Student: How does a nanobody grip a site that mixes charged arginines and polar amides with greasy methionine and leucine? The target is a putative cytoplasmic protein from Enterobacterales.

Target sequence: MYTAYDRYRNPLDTGCRVMQNGSHLVGTIAAIHAENLPQDEVRHARCVELKGVNGYFAPEELMRLGRS

Starting nanobody, numbered sequentially along the chain: QVQLVESGGGVVQTGDSLMLSCTVSGHTSNISLMGWFRQTPRKQREFVAAIIVSKGSAIYGNSVKGRFTVSRDNAKNMVYLRMNSLKPEDTAVYFCAVLKRVLDPYGRKKIYDYWGQGTQVTVSS

Computed backbone of the complex, before any changes:
């Protein structure tokens, strides 16, 4: 089992509203693809998918804005 | 390198309003985000509200949207948080924060966080 954490150690899961730090990109987490990762690698891996947004994001580059 | 000093905290009643201020001084170039986080004992710092500097627009955490307003005064290097309709759940230490985005010589993005010392807000029921 894994837990993904944002830059400030807030837990992330599907449905969380997040912002990419240092930009204006805001999105809602559609999925976290970390089931085959060691827990200590999750925060650095580009494993977070945002609804309707191409590409993958590392948990550590995100800031949780809250749950919808 | 950046100094942040919060003020305006205190004890208020449910339903009251309160305004927090933050003076931002020192090396203030490359700021990408200025705003507010809050923290209660045994919890991580929760995002509250911030100004996205490149756009001049505000962004809010879900728990405060519609009740809180973040603003800035560029001429005085001040950022403010107006808190309306306060609830006991808003009780926390409020931290002013600045994020800087800096590119290294290879074009890699680095994000630096700067924090004030915090100001207590207590909302009595």
């Amino acid at each position: 089992m894994y837990t993904a954490y944002d830059r400030y150690r807030n837990p992330l899961d599907t449905g969380c509203r997040v912002m990419q730090n240092g930009s204006h990109l805001v999105g809602t987490i559609a999925a976290i693809h970390a089931e085959n990762l060691p827990q200590d690698e999750v925060r650095h891996a580009r494993c977070v998918e945002l609804k309707g947004v191409n590409g993958y994001f590392a948990p550590e580059e995100l800031m949780r804005l809250g749950r919808s | 390198q950046v100094q942040l000093v919060e003020s305006g905290g205190g004890v208020v009643q449910t339903g009251d309003s309160l305004m927090l201020s933050c003076t931002v001084s020192g090396h203030t170039s490359n700021i990408s985000l200025m705003g507010w986080f809050r923290q209660t004992p045994r919890k991580q710092r929760e995002f509250v509200a911030a100004i996205i500097v490149s756009k001049g627009s505000a962004i809010y955490g879900n728990s405060v949207k519609g009740r809180f307003t973040v603003s800035r005064d560029n001429a005085k290097n001040m950022v403010y948080l107006r808190m309306n309709s306060l609830k006991p759940e808003d009780t926390a230490v409020y931290f002013c924060a600045v994020l800087k985005r800096v590119l290294d010589p290879y074009g890699r993005k680095k994000i630096y966080d700067y924090w004030g010392q915090g100001t207590q807000v207590t909302v009595s029921s």

Tutor: It has to cover nonpolar surface while finding partners for the polar groups it buries. Here the binder's CDR3 meets target R7, Y8, N21 and G22, while CDR1 and CDR2 lie over M19, H24 and L65. Framework residues also reach Y8, M63 and several loop and strand positions nearby. Every structure and binding effect we discuss is computed, not measured.

Student: Call the best design so far the template. What does L99F, in its CDR3, do?

Tutor: The mutant ranks far worse. L99 only grazes target Y8 and N21, and with phenylalanine the complex cannot be placed reliably. A rigid ring may be too bulky for that space.

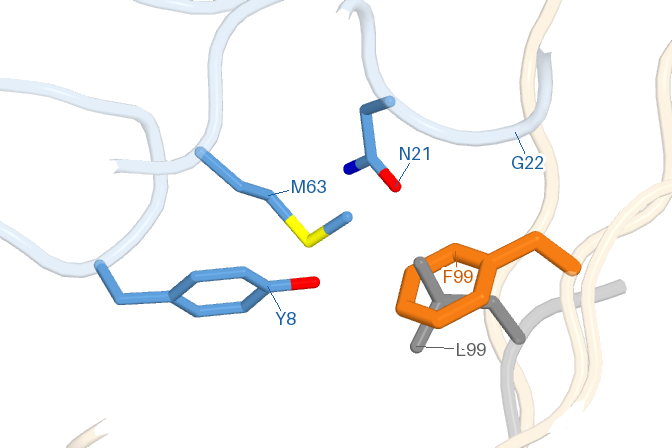
L99F near target Y8, N21, G22 and M63, with the old side chain gray, the new one orange and target residues blue. Each close-up shows one of several predicted models, with close polar atoms joined by dashes; the text counts only contacts that most of the models share.

Student: And I59Y, L99Y and D113V together?

Tutor: Predicted binding is greatly reduced, with no dependable pose. Binder I59 rests on target M19 and L65, while D113 forms a salt bridge with R7 and hydrogen-bonds to Y8. Valine can do neither of aspartate's jobs, but the added rings may also hurt.

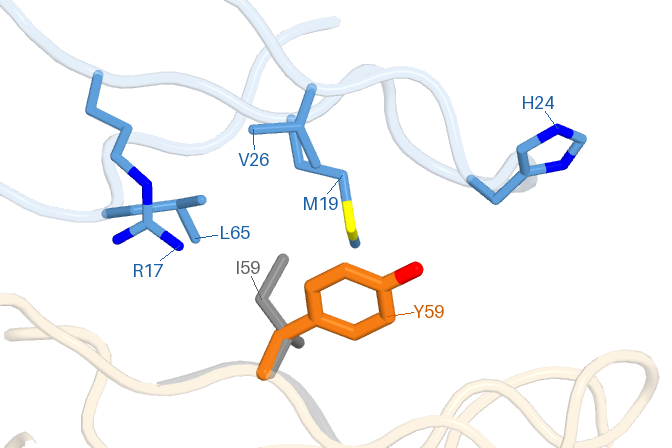
I59Y laid onto the template's pose, near target M19, V26 and L65.

Student: What about I52P and K55R in CDR2, with R101G in CDR3?

Tutor: That ranks much worse, and its placement is uncertain. In the template, I52 and K55 lean on target H24, and R101 on G22. Proline restricts a backbone and glycine loosens it, so either loop could be changing shape.

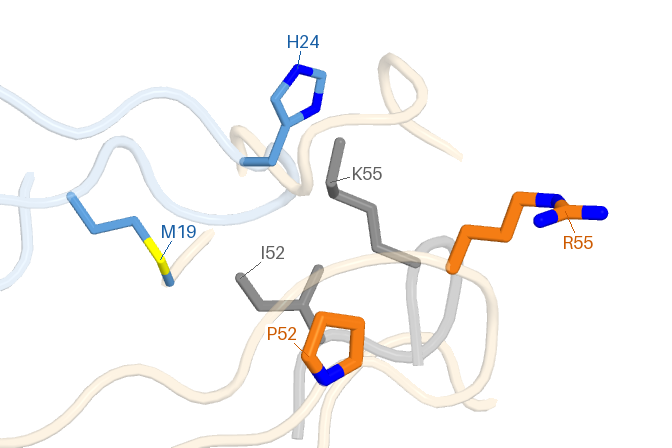
I52P and K55R laid onto the template's pose, near target M19 and H24.

Student: How do I111V, Y112S and D113Q fare?

Tutor: Far worse in the ranking, without a trustworthy complex. All neighbor target R7: I111 lies against it and bonds to it through the backbone, Y112 brushes it, and D113 pairs with its charge. Neutral glutamine gives up that pairing, one plausible cause among several.

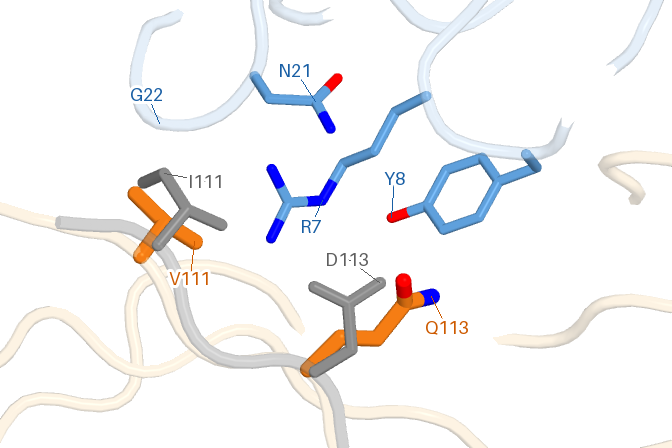
I111V and D113Q laid onto the template's pose, near target R7, Y8 and N21.

Student: Suppose we combine I52V, I111V and Y112W.

Tutor: Predicted binding is sharply reduced, and no clear pose emerges. The valines trim side chains that touch target H24, R7 and N21, while tryptophan adds bulk beside R7. Their effects cannot be separated.

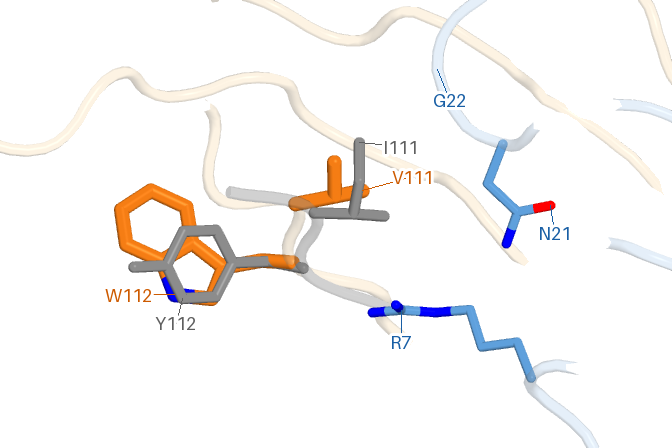
I111V and Y112W laid onto the template's pose, near target R7, N21 and G22.

Student: What happens with L99Q?

Tutor: It ranks better and becomes the template. Where leucine merely skims target Y8 and N21, glutamine hydrogen-bonds to both and sits against N21. Its flexible arm ends in an amide that can donate and accept, which probably suits these polar neighbors. Binder L33 also gains contact with target M63, and I52 with M19.

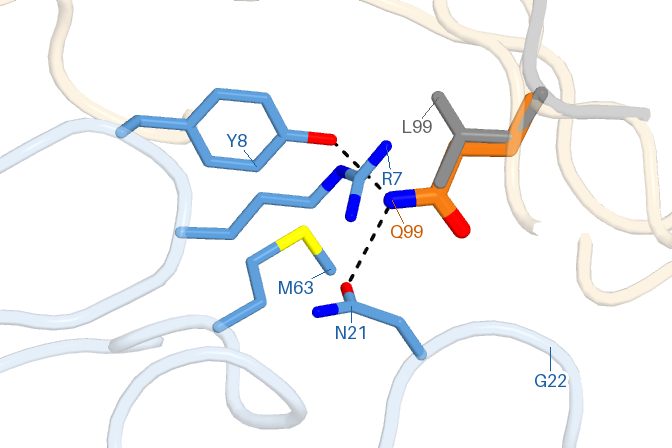
L99Q near target R7, Y8 and N21.

Student: Then S54T, in CDR2?

Tutor: Predicted binding is essentially unchanged, so the template stays. Serine and threonine both just brush target H24, suggesting that the extra methyl finds little to cover. The contact of binder L33 with M63 disappears at no evident cost.

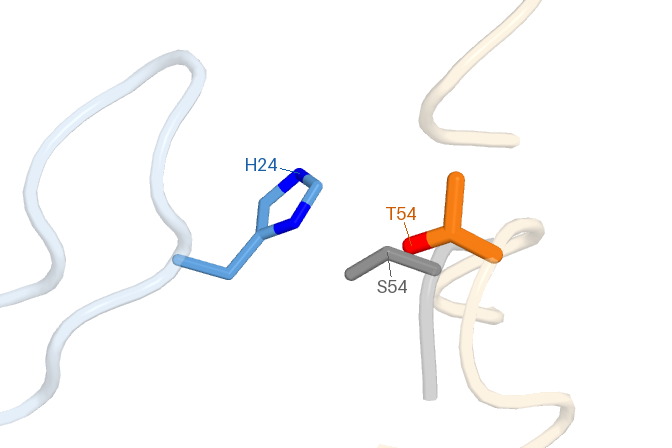
S54T near target H24.

Student: What of A58P in CDR2, with R101T and Y112R in CDR3?

Tutor: This mutant ranks better, and all its edits pass into the template. The contacts don't explain why. Position 58 stays off the target, 112 still only skims R7, and T101 gives up the arginine's hydrogen bond to the G22 backbone. Binder I111 now touches G22, but L33 loses M63, I52 loses M19 and K55 loses H24. Proline might stiffen CDR2, though no edit can be credited alone.

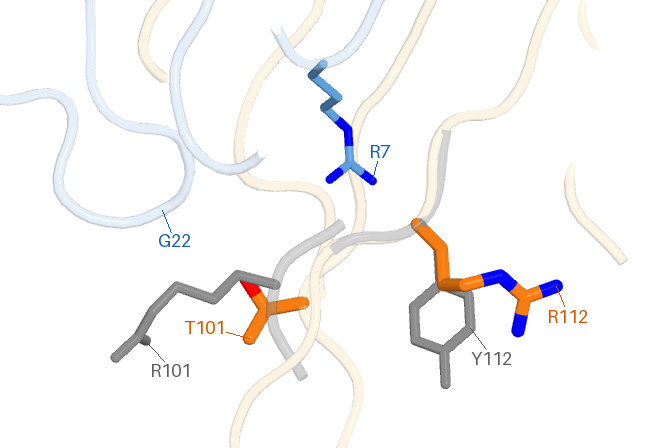
R101T and Y112R near target R7 and G22.

Student: How about L33T in CDR1, with Q99T and R112E?

Tutor: Predicted binding is heavily reduced. T33 loses leucine's contact with target M19 and only grazes H24. T99 loses the hydrogen bonds to Y8 and N21, probably because it is too short. E112 stays marginal to R7 despite its opposite charge, and binder I111 slips off G22.

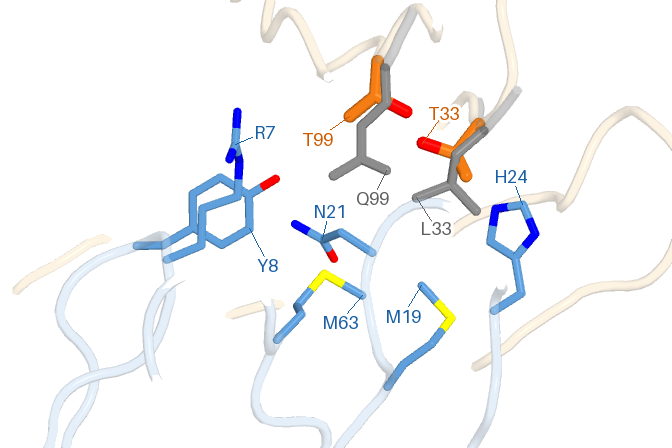
Q99T and L33T near target Y8, M19, N21 and H24.

Student: And I52E, S54V and I111L?

Tutor: They rank worse. E52 still lies against target H24, while V54 drifts clear of it. L111 keeps the backbone bond to R7 and the contact with N21, but no longer nestles against R7 or G22, so isoleucine's branching may fit better. Binder L33 also shifts from M19 to H24, which clouds the cause.

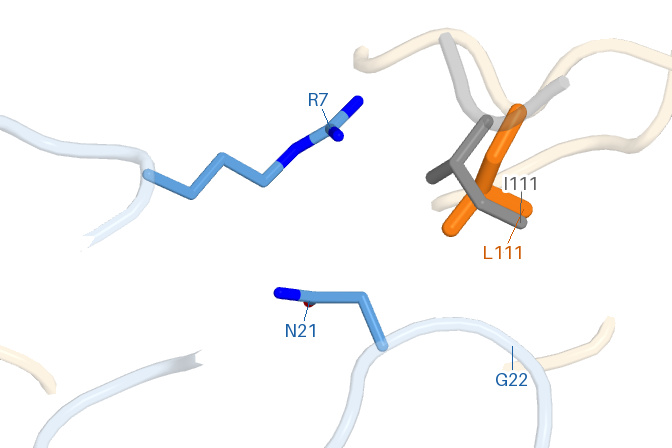
I111L near target R7, N21 and G22.

Student: What do I59V, Q99S and D113F give?

Tutor: A much worse rank and no reliable pose. Valine shortens the side chain touching target L65, serine probably cannot span glutamine's distance to Y8 and N21, and phenylalanine offers R7 no negative charge. Any of these could contribute.

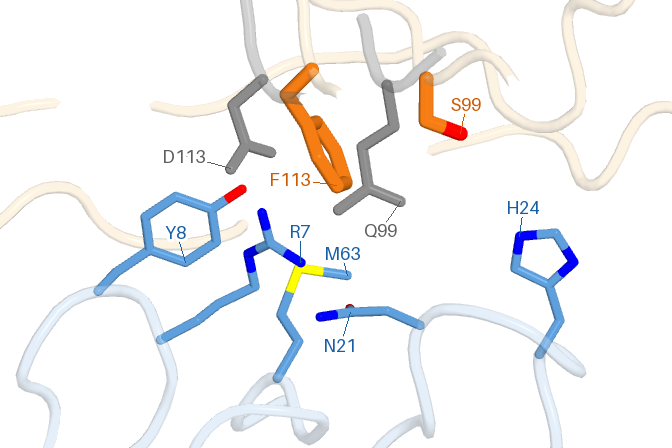
D113F and Q99S near target R7, Y8 and N21.

Student: Take Q99A, I111Q and D113W.

Tutor: Predicted binding is greatly reduced, and the binding arrangement is unresolved. The edits remove the amide and carboxylate that bond to target Y8, N21 and R7, and make the nonpolar contact at 111 polar. That likely dismantles much of the CDR3 grip.

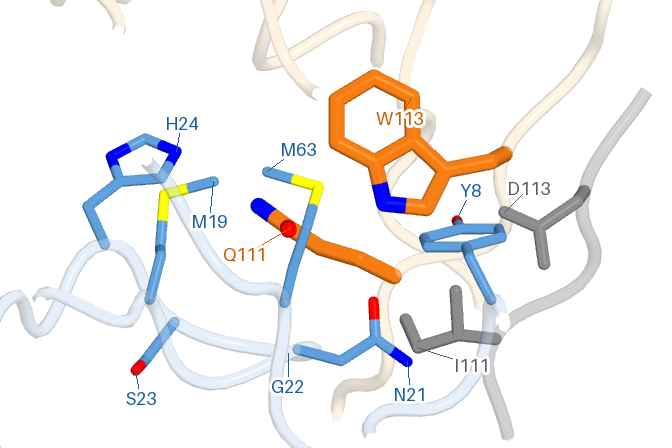
I111Q and D113W near target Y8, N21 and G22.

Student: What about S54Q, R112Y and D113E?

Tutor: The mutant ranks worse. Q54 and Y112 lose their faint contacts with target H24 and R7. E113 preserves the salt bridge to R7 and hydrogen bond to Y8, yet binder I111 loses its hold on R7, backbone bond included. The longer glutamate may displace that arginine, though the other edits could share the blame.

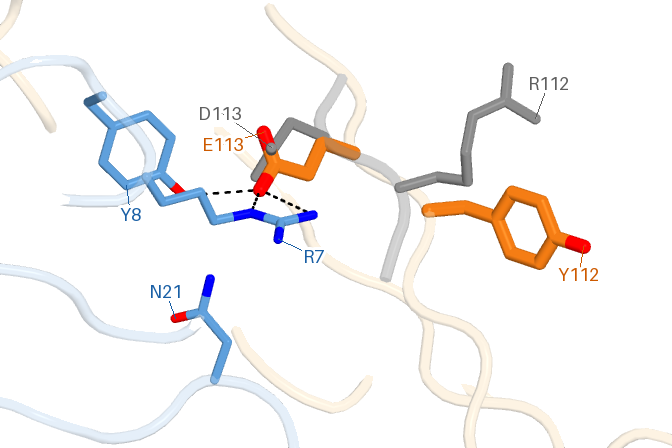
D113E and R112Y near target R7, Y8 and N21.

Student: And D113E with I52F and I59F?

Tutor: That ranks far worse, with no credible placement. Since E113 can still pair with target R7 in the previous mutant, suspicion falls on the rings, which may crowd H24 and L65 where the isoleucines fit.

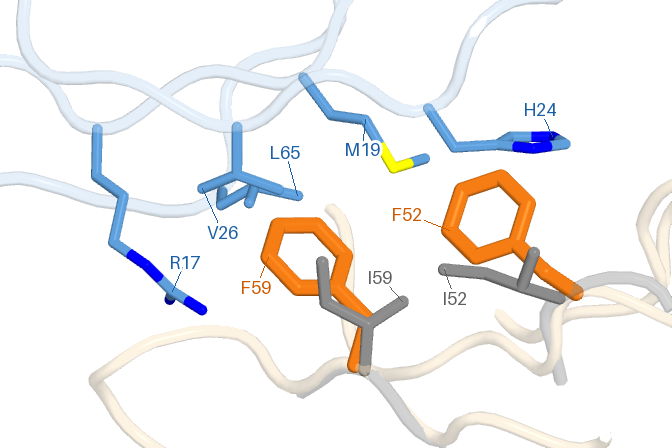
I59F and I52F laid onto the template's pose, near target M19, H24 and L65.

Student: How does the combination I52L, I59L and R112K do?

Tutor: Predicted binding is about unchanged, and we keep the template. L52 maintains contact with target H24, L59 covers M19 as well as L65, and K112 stays peripheral to R7. Binder S32 and K55 gain hydrogen bonds to H24, while L33 loses M19. Similar size and chemistry seem to be tolerated here.

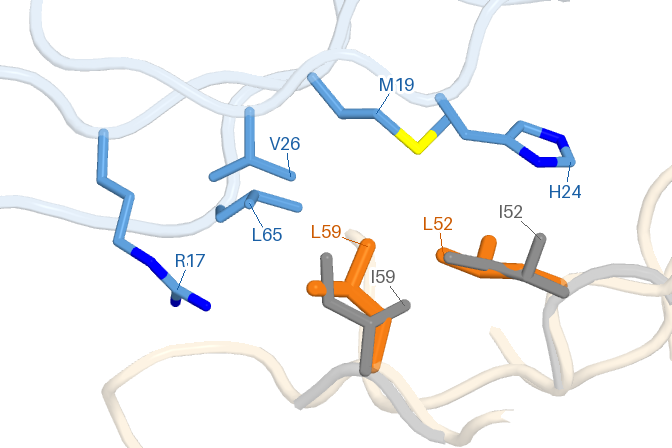
I59L and I52L near target M19, H24 and L65.

Student: What does D113I do alone?

Tutor: It ranks far worse, and the complex is no longer well defined. Isoleucine can form neither the salt bridge to target R7 nor the hydrogen bond to Y8. As a lone edit, it is direct support for the importance of this aspartate.

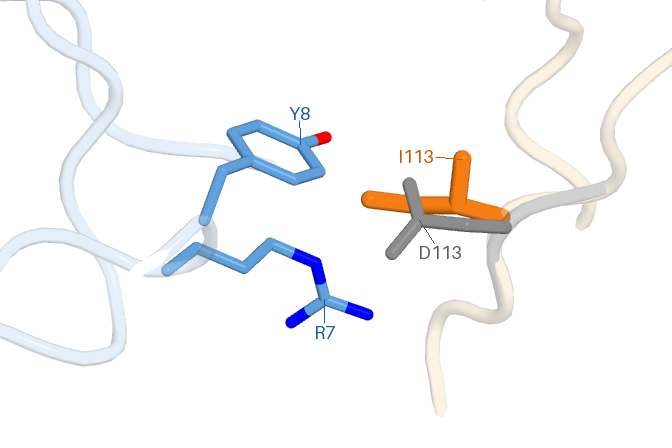
D113I laid onto the template's pose, near target R7 and Y8.

Student: Consider L33H, I52S and I59W.

Tutor: Predicted binding is much reduced, with no pose to rely on. The template's aliphatic side chains here cover target M19, H24 and L65. A polar ring, a small hydroxyl and a bulky indole probably match that surface poorly, at least in combination.

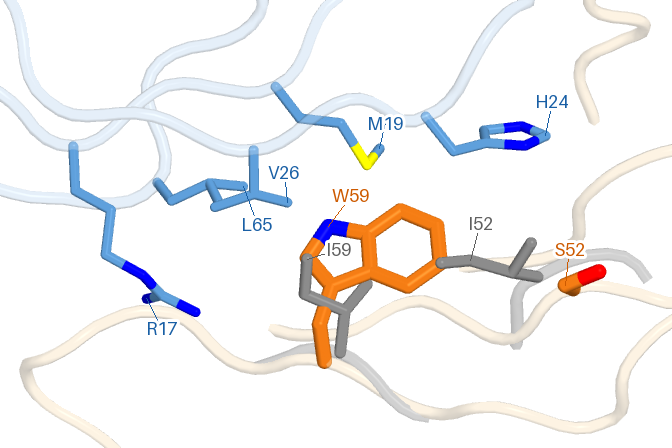
I59W and I52S laid onto the template's pose, near target M19, H24 and L65.

Student: And R112F?

Tutor: It ranks about level, so R112 remains. Either side chain only skims target R7, which suggests that positive charge is dispensable here. Elsewhere, gains and losses may offset each other: binder Q44 and E46 bond to target R67 and L33 reaches M63, while N62 leaves G66 and I111 leaves G22.

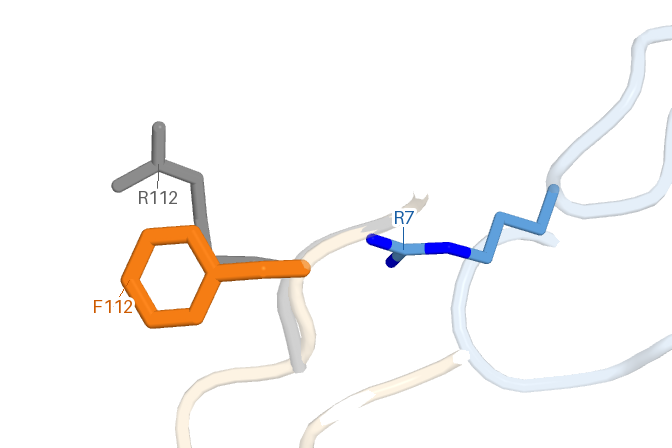
R112F near target R7.

Student: What is the effect of I111R?

Tutor: Predicted binding is reduced. R111 keeps the backbone bond to target R7 and adds hydrogen bonds to the backbones of N21 and G22. However, it stops lying against R7, and binder L33 loses M19. Charge repulsion from R7, or the cost of shedding water, may outweigh the new bonds.

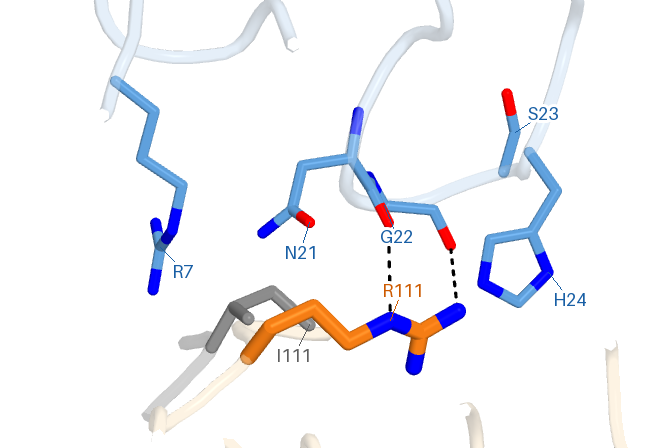
I111R near target R7, N21 and G22.

Student: Which design comes out best overall?

Tutor: The template carrying L99Q, A58P, R101T and Y112R. It ranks far better than the start, and its predicted interface is confident.

Final sequence: QVQLVESGGGVVQTGDSLMLSCTVSGHTSNISLMGWFRQTPRKQREFVAAIIVSKGSPIYGNSVKGRFTVSRDNAKNMVYLRMNSLKPEDTAVYFCAVQKTVLDPYGRKKIRDYWGQGTQVTVSS

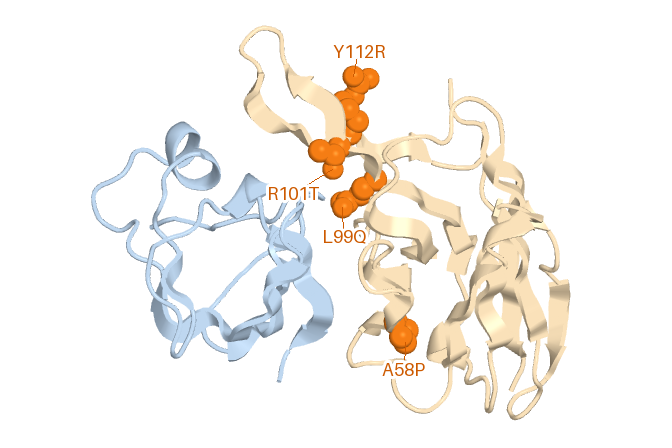
The whole final complex, with the target pale blue, the binder pale orange and side chains that differ from the start as orange spheres.

Student: So what does this target want from a binder?

Tutor: The predictions favor a precise polar fit in CDR3: aspartate at 113 for target R7 and Y8, glutamine at 99 for Y8 and N21, and isoleucine at 111 against R7, N21 and G22. Beside these, they favor medium aliphatic side chains, with leucine at 33 for M19 and isoleucine or leucine at 52 and 59 for H24 and L65.

The framework supplies further contacts, though these go untested. Binder F37, F47 and W115 cover target Y8, M63 and L65, Q44 and R45 meet R9 and N10, and Y60 and N62 bond to R17, with N62 also bonding to the backbone of L65 and R67. Positions 54 and 112 look more forgiving.

The predictions argue against removing the charge at 113, putting a ring at 99 or placing arginine at 111. Short side chains at 99 and rings at 52 or 59 also look unfavorable, although that evidence comes only from combined edits.